Mutating a minibinder against a bacterial four helix bundle protein

The target is a bacterial four helix bundle protein: MNNKNHKTKDNPLTQKADEIARLVYKTSKKFPKDELYDLTSQLRRAAVSIILNIIEGFARKGTKEYRNFLYISYGSLKETKYLLYFAHRENYLNTREYEEILNLTEEVGKMLWATIKTIEKKLNFQ

The starting design is a 65-residue minibinder: MPLVFNFDKISPETKKKAIDAIKKGGYDPTDPVIVEIFYIIFALASDPAFLNLLLEVDEEDEEYR

The predicted pose of the binder on its target:
């Protein structure tokens, strides 16, 4: 029996973070071939790291590890935002593509920030 | 500075969706940390502008640490 094959659809945070990764993969397919091991690889890794660390954090619910994984995800989200900006500046992403993914990163960022702060308050992080 | 979320601003419909998702995901719906997290996630999904209503950020932003 499947253990965890539907986690990305459990809640809006995981759903939207998964969508960021999907859109990054889709739009970066057209990036120049000479970026494959540079910008393309870095952007895809950062974007996938957002959702992977959210998933790992939820597996640790109610612990300090939960907060730590969400902070890692938040850092990856900030890295993704910069790399999207860079790709847009280099004309690898058009404005529509850039704004669509950026808006998702803003939504996920608000959810991550608010979740982290709730955990910190509840767990009395010194 | 402590952050205070005003969960009373979240509609009963949104709260119900959050609780249903908690149960479906196998989480404990009596754990107040999990409930608050899901309330925030579902409230922001319905209206991202709710962040300002869920937080007392105006005084926090004005005070600037």
């Amino acid at each position: 029996m499947n253990n965890k094959n539907h986690k990305t659809k459990d809640n809006p945070l995981t759903q939207k973070a998964d969508e960021i990764a999907r859109l990054v993969y889709k739009t970066s397919k057209k990036f120049p071939k000479d970026e494959l091991y540079d910008l393309t690889s870095q952007l895809r890794r950062a974007a996938v790291s957002i959702i992977l660390n959210i998933i790992e954090g939820f597996a640790r619910k109610g612990t300090k590890e939960y907060r730590n994984f969400l902070y890692i995800s938040y850092g990856s989200l900030k890295e993704t935002k910069y790399l999207l900006y860079f790709a847009h500046r280099e004309n690898y992403l058009n404005t529509r593509e850039y704004e669509e993914i950026l808006n998702l990163t803003e939504e996920v960022g608000k959810m991550l920030w608010a979740t982290i702060k709730t955990i910190e308050k509840k767990l009395n992080f010194q | 500075m402590p952050l205070v979320f005003n969960f009373d601003k979240i509609s009963p419909e949104t709260k119900k969706k959050a609780i249903d998702a908690i149960k479906k995901g196998g989480y404990d719906p009596t754990d107040p940390v999990i409930v608050e997290i899901f309330y925030i996630i579902f409230a922001l999904a319905s209206d991202p502008a709710f962040l300002n209503l869920l937080l007392e950020v105006d005084e926090e932003d004005e005070e600037y640490r």

All structures here are computed, and each mutation's effect is inferred from the predicted interface rather than measured.

The first candidate changes binder Phe5 to Ser, Ile41 to Gly and Phe42 to Val, and comes out behind the start in the prediction. Neither design is placed reliably on the target, so contacts cannot explain this, although glycine may weaken the binder's second helix. The starting design remains the current lead.

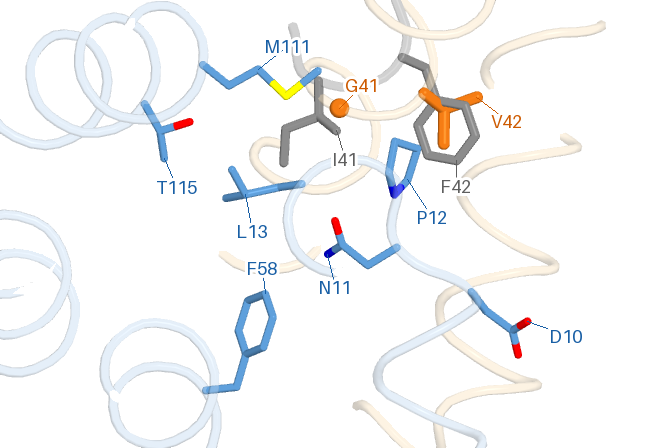
Ile41 to Gly and Phe42 to Val, old side chains gray and new ones orange, with target Asn11, Pro12 and Leu13 in blue. Here and below, any dashes link polar atoms that lie close in one sampled model; a bond that most other predictions lack is treated as absent in the text.

Next come Ile40 to Val, Leu53 to Glu and Asp58 to Trp, and the calculation favors them. A credible pose appears, with Val40 in helix 2 against target Ala114 and Trp58 in helix 3 against target Trp113; Glu53 finds no consistent partner. The aromatic pairing plausibly anchors the binder, though its effect is not isolated. All three mutations enter the current lead.

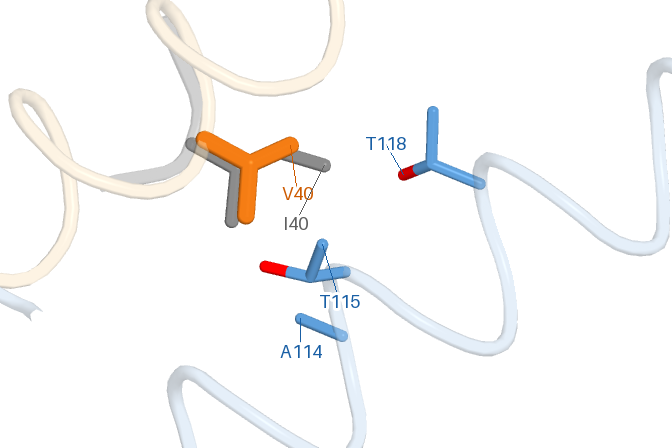
Ile40 to Val beside target Ala114, Thr115 and Thr118.

With Pro2 to Glu, Phe38 to Gln and Leu51 to Ser, the candidate falls behind the current lead. Binder Phe38 had rested on target Asn11 and Leu51 on target Lys110, while Pro2 had no regular contact. The pose now becomes uncertain, perhaps because two packing residues turn polar at once.

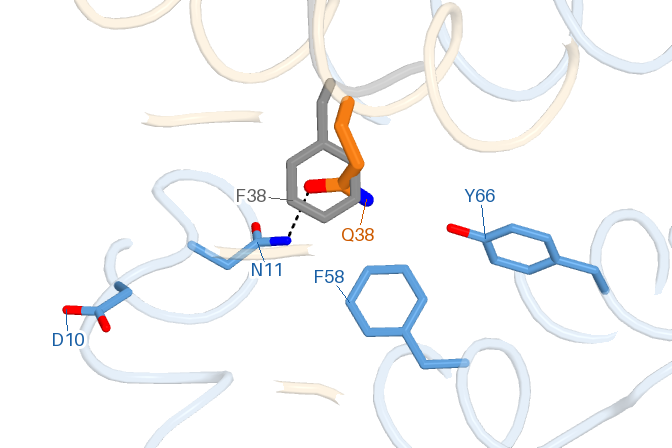
Phe38 to Gln with target Asp10, Asn11, Phe58 and Tyr66.

Met1 to Leu, Leu3 to Asp and Gly26 to Trp are strongly disfavored. No dependable pose survives, yet of these loop residues only Leu3 had even grazed the target, at Lys121. The contacts explain little; possibly the loop at position 26 needs glycine's flexibility.

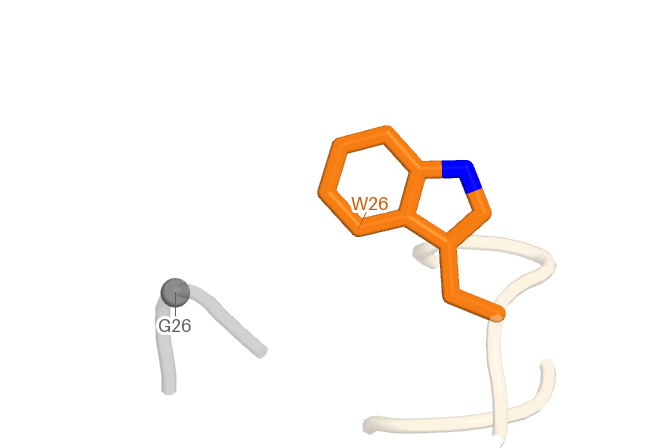
Gly26 to Trp, laid onto the earlier pose, with no target residue near enough to draw.

Changing Leu3 to Phe, Val33 to Asp and Leu55 to Lys leaves the prediction about level. In a shifted pose, Phe3 lies against target Trp113, Ala114 and Lys117, and Asp33 adds a salt bridge to target Lys122, where valine only packed. Lys55 remains unengaged. The added contacts bring no net gain, and the current lead is unchanged.

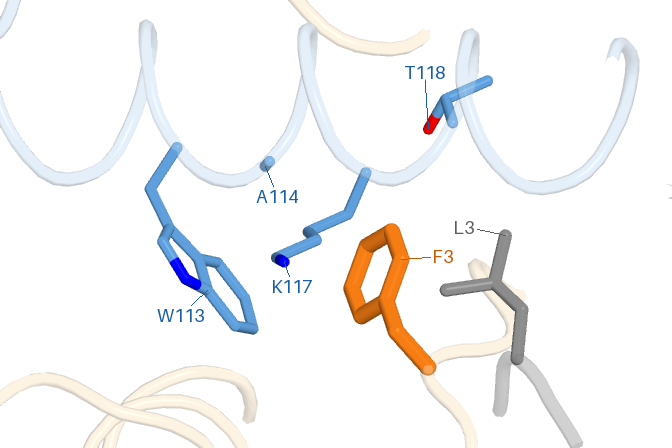
Leu3 to Phe near target Trp113, Ala114 and Lys117, with the old binder laid onto the new pose.

The candidate carrying Tyr27 to Glu, Glu36 to Val and Glu63 to Met comes out behind. It gives up the ring that lay on target Phe58 and the carboxylate paired with target Lys122, and can no longer be placed with confidence. Either loss could matter, whereas binder Glu63 had no stable contact to lose.

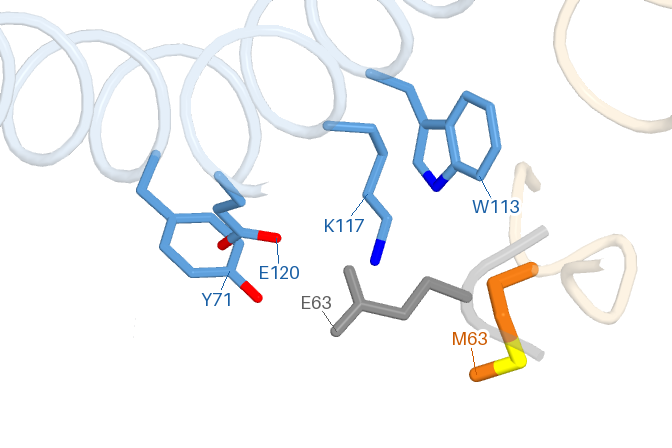
Glu63 to Met with target Tyr71, Trp113, Lys117 and Glu120.

Ile34 to Thr, Ile37 to Asn and Trp58 to Asp are disfavored by the calculation. Binder Ile34 had no lasting contact, but Ile37 sat among target Tyr66, Thr115 and Ile119, a largely nonpolar patch that probably suits asparagine poorly. The tryptophan facing target Trp113 goes too, and the pose becomes unreliable.

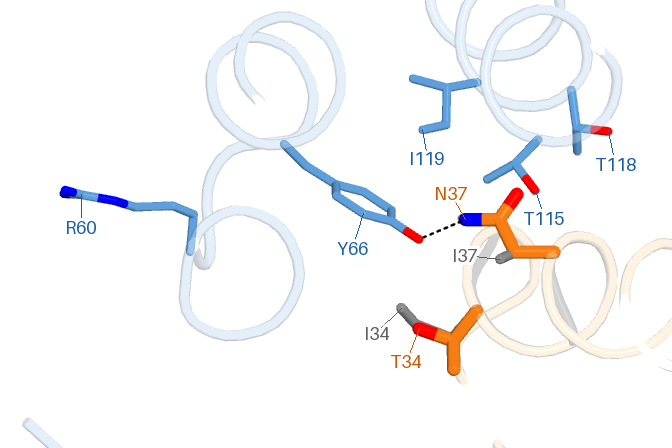
Ile37 to Asn and Ile34 to Thr near target Tyr66, Thr115 and Ile119.

Together, Leu3 to Phe, Leu51 to Ser, Leu54 to Val and Tyr64 to Phe come out ahead and join the current lead. Phe3 reaches target Trp113 and Lys117, and binder Val54 and Val57 now also meet that tryptophan. Ser51 hydrogen bonds to target Lys110, where leucine had packed. Phe64 settles on target Tyr74, to which binder Trp58 gains a hydrogen bond. Enclosing target Trp113 may be the benefit, but Phe3 and Ser51 each appeared earlier in candidates that did not advance, so the accompanying mutations seem to matter.

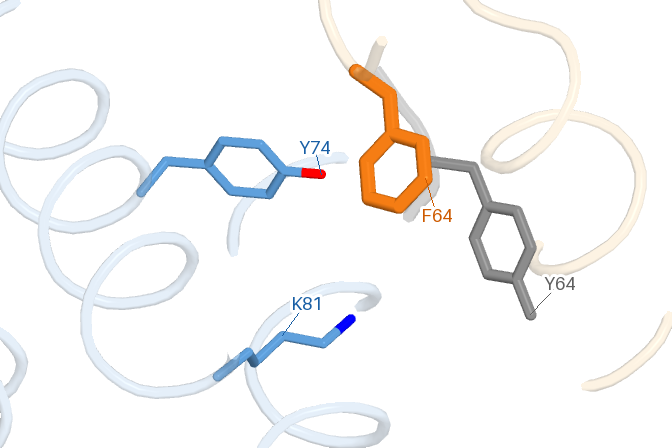
Tyr64 to Phe beside target Tyr74 and Lys81, with the old binder laid onto the new pose.

Leu44 to Tyr, Asp61 to Ser and Glu63 to Phe put the next candidate far behind. Both acids, in the binder's tail, had formed salt bridges with target Lys117. The pose shifts: Ser61 disengages, Phe63 moves to target Tyr82 and Tyr85, and position 44 leaves target Lys110 and Met111 for Ala114. Lost charge pairing and extra bulk in helix 2 are both plausible causes.

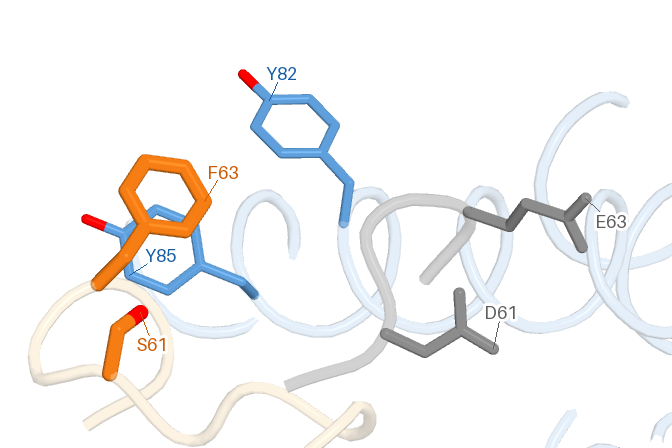
Glu63 to Phe and Asp61 to Ser with target Tyr82 and Tyr85, the old binder laid onto the new pose.

For Ala21 to Glu, Phe42 to Asp and Asp61 to Leu, the prediction is much poorer, with no trustworthy pose. Asp42 replaces a ring that covered target Asn11 and Pro12, and Glu21 may be repelled by target Asp10, which alanine had just brushed. Leu61 cannot reproduce aspartate's hydrogen bond to target Trp113 or its salt bridge to target Lys117.

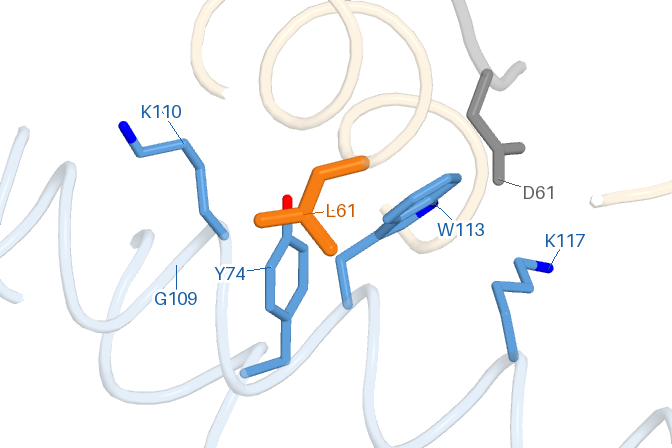
Asp61 to Leu, laid onto the earlier pose, near target Trp113 and Lys117.

Another candidate combines Leu44 to Met, Asp61 to Leu, Glu63 to Tyr and Phe64 to Arg, and is disfavored. Met44 keeps leucine's contacts with target Lys110 and Met111, so suspicion falls on the tail. Leu61 only skims target Trp113, while Tyr63 and Arg64 hold nothing steadily, sacrificing both salt bridges to target Lys117 and the ring contact with target Tyr74.

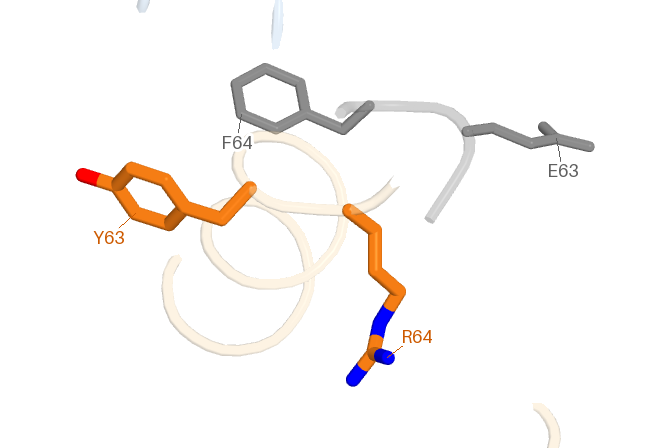
Glu63 to Tyr and Phe64 to Arg, the old binder laid onto the new pose, with no target residue within drawing range.

Phe3 to Gln, Val33 to Asp, Asp61 to Gln and Glu63 to Leu come out far behind. The pose is uncertain once the ring on target Trp113 and both acids facing target Lys117 are gone. Asp33 was tolerated in an earlier combination, which makes those losses the likelier explanation.

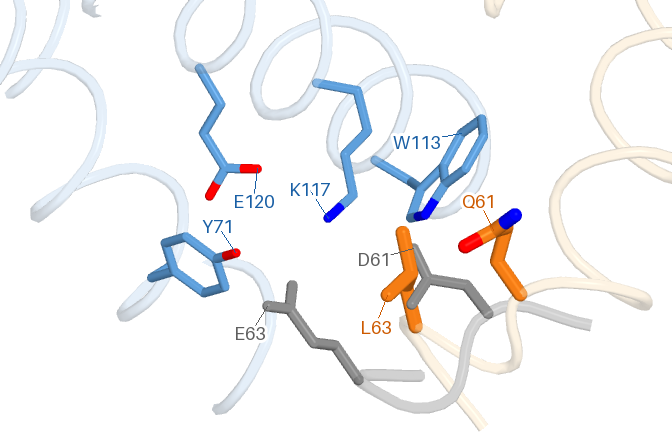
Asp61 to Gln and Glu63 to Leu, laid onto the earlier pose, with target Tyr71, Trp113, Lys117 and Glu120.

The combination of Gly25 to Ser, Leu44 to Val and Glu60 to Lys is favored and becomes the current lead. Gly25, in helix 1, had only a glancing contact with target Lys7; serine rests against target Asp10 and hydrogen bonds to it. Binder Tyr27 also gains a hydrogen bond to the backbone of target Phe58. Val44 still meets target Lys110 and Met111, and Lys60 has no regular partner. The new polar contacts may explain the gain, though no mutation is tested alone.

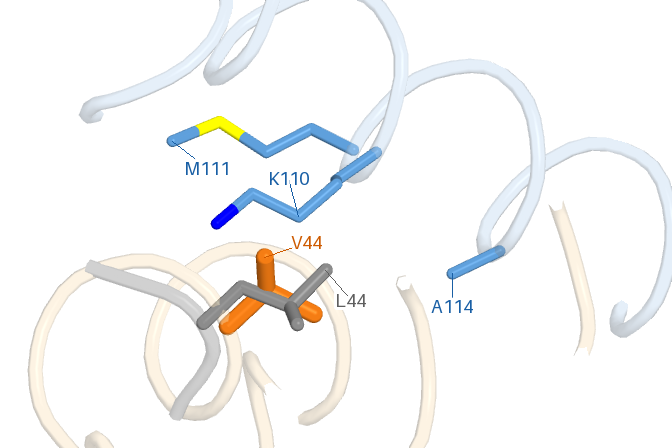
Leu44 to Val beside target Lys110, Met111 and Ala114.

With Ile37 to Phe, Phe38 to His, Val54 to Trp and Leu55 to Gln, the prediction drops far behind. Phe37 keeps isoleucine's partners, but His38 nearly leaves target Asn11, and Trp54 lacks valine's contact with target Ala114. Gln55 hydrogen bonds to target Lys110 while binder Ser51 stops doing so, and Trp58 loses its bond to target Tyr74. The larger rings may disturb a close fit.

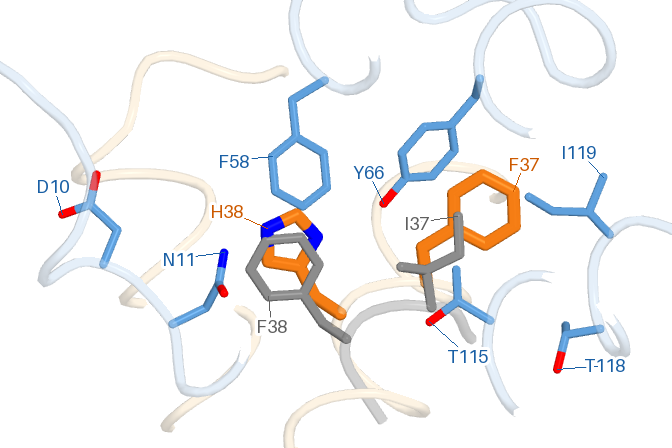
Ile37 to Phe and Phe38 to His with target Asn11, Tyr66, Thr115 and Ile119.

Val4 to Leu, Ile34 to Val, Ser51 to Leu and Glu63 to Ala are heavily disfavored. Leu4 gains packing against target Lys121 and Lys122, and Leu51 against target Lys110 and Met111, while Val34 stays unengaged. But serine's hydrogen bond disappears, as do glutamate's links to target Tyr71 and Lys117, and in the shifted pose binder Ser25 and Tyr27 lose their hydrogen bonds too. Added nonpolar contact apparently cannot compensate.

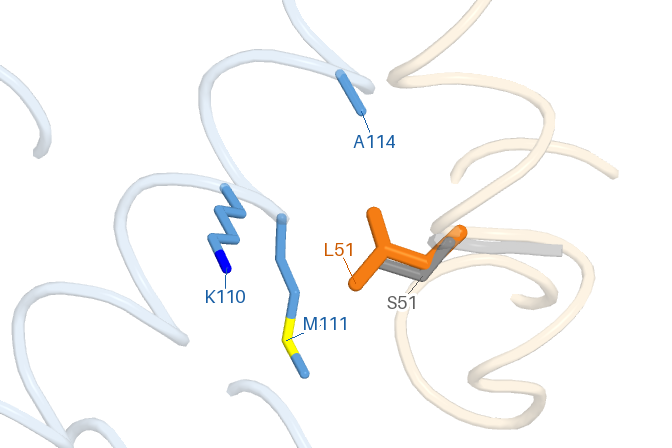
Ser51 to Leu near target Lys110, Met111 and Ala114, with the old binder laid onto the new pose.

The next set, Ile34 to Ala, Glu36 to Asp, Val40 to Leu and Phe64 to Tyr, trails the current lead by a wide margin. Local contacts do not explain it: Ala34 has no steady partner, Asp36 keeps the salt bridge to target Lys122, Leu40 adds target Thr118, and Tyr64 adds a hydrogen bond to target Glu120. The cost may lie elsewhere, since binder Ser25 leaves target Asp10 and Glu63 loses its bridge to target Lys117.

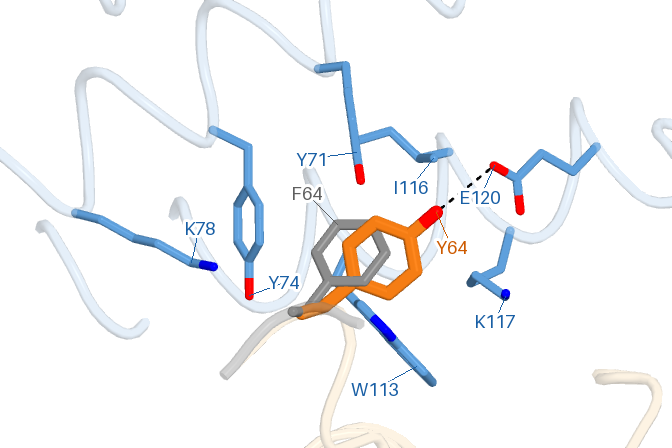
Phe64 to Tyr among target Tyr71, Tyr74, Trp113, Ile116, Lys117 and Glu120.

Changing Ile37 to Phe, Phe42 to His and Trp58 to Ile leaves the candidate far behind. Trp58 had spanned target Tyr74, Glu106, Gly109, Lys110 and Trp113; isoleucine reaches only the last two and cannot hydrogen bond to the tyrosine. Phe37 trades target Tyr66 and Ile119 for Leu13 and Phe58, while His42 stays on target Asn11 and Pro12. Binder Ser25 and Tyr27 lose their hydrogen bonds as well. Removing the indole probably hurts, but so may enlarging position 37.

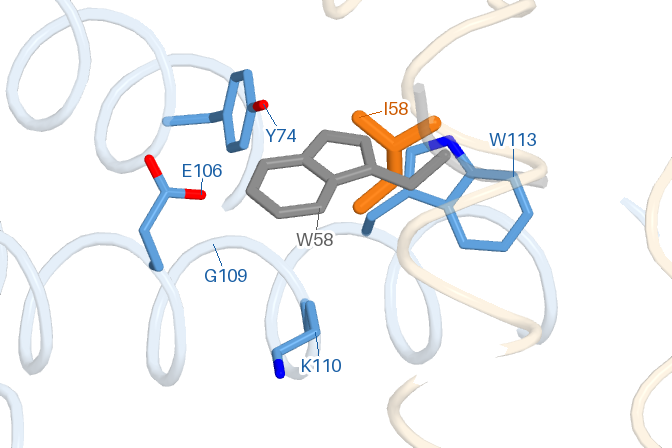
Trp58 to Ile with target Tyr74, Glu106, Gly109, Lys110 and Trp113.

A single mutation, Val57 to Gly, comes out ahead and is carried forward. Valine in helix 3 had leaned on target Trp113, which glycine hardly reaches. Binder Ser25 also loses its packing on target Asp10, though not its hydrogen bond, and Val44 leaves target Lys110. These losses do not explain an improvement; perhaps glycine gives the neighboring Trp58 and the tail room to settle.

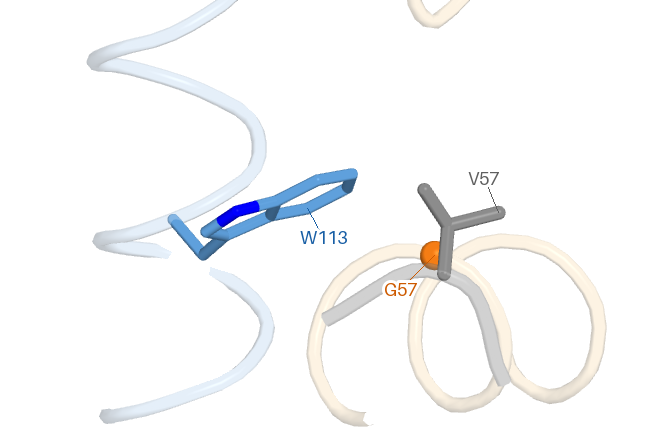
Val57 to Gly beside target Trp113.

Val4 to Lys, Phe38 to Tyr and Ser51 to Thr are strongly disfavored by the calculation. Tyr38 adds hydrogen bonds to target Asn11 and the backbone of target Lys7, and binder Lys24 pairs with target Asp10. However, Thr51 fails to keep serine's bond to target Lys110, and Lys4, as marginal a contact as valine was, brings positive charge near target Lys121. Either could outweigh the gains.

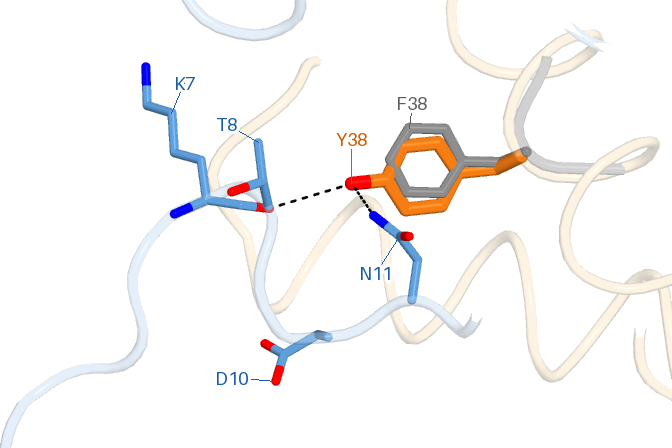
Phe38 to Tyr with target Lys7, Thr8, Asp10 and Asn11.

The best design overall is the Val57 to Gly candidate, far ahead of the start and with a confidently predicted interface: MPFVFNFDKISPETKKKAIDAIKKSGYDPTDPVIVEIFYVIFAVASDPAFSNEVLEGWEKDEEFR

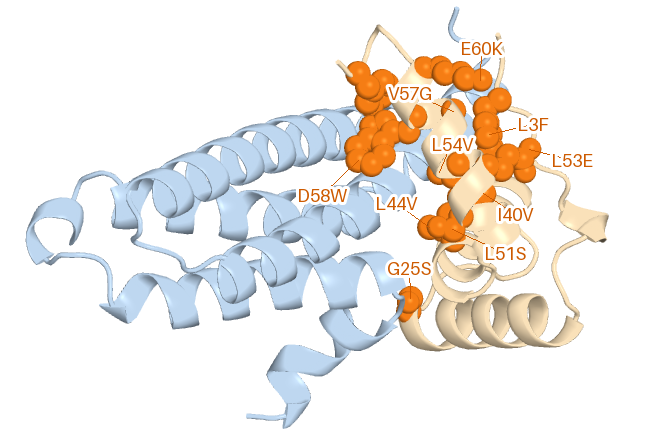
The whole final complex, target pale blue and binder pale orange, with side chains that differ from the start as orange spheres.

The predictions favor a binder that surrounds target Trp113 with aromatic and compact nonpolar side chains, here Phe3, Val54, Trp58 and Phe64. Tryptophan at 58 offers both broad packing and a hydrogen bond to target Tyr74. Beside it, glycine is preferred to valine at 57, the only preference isolated by a single mutation. Along binder helix 2, the favored designs place Ile37 against target Tyr66, Thr115 and Ile119, valines at 40 and 44 against target Ala114 and Met111, and Phe38, Ile41 and Phe42 over the target stretch from Asn11 to Leu13.

Around that packing, the calculation favors matched polar groups: acids at binder 61 and 63 for target Lys117, Glu36 for target Lys122, Ser51 for target Lys110, Ser25 for target Asp10, and Tyr27 for the backbone of target Phe58. It disfavors combinations that strip the tail of its acids, replace Trp58, make the nonpolar face of helix 2 polar, or put large rings at 37, 44 or 54. Extra contacts alone are a poor guide, since several candidates that gain them while losing existing hydrogen bonds or salt bridges come out far behind in the prediction.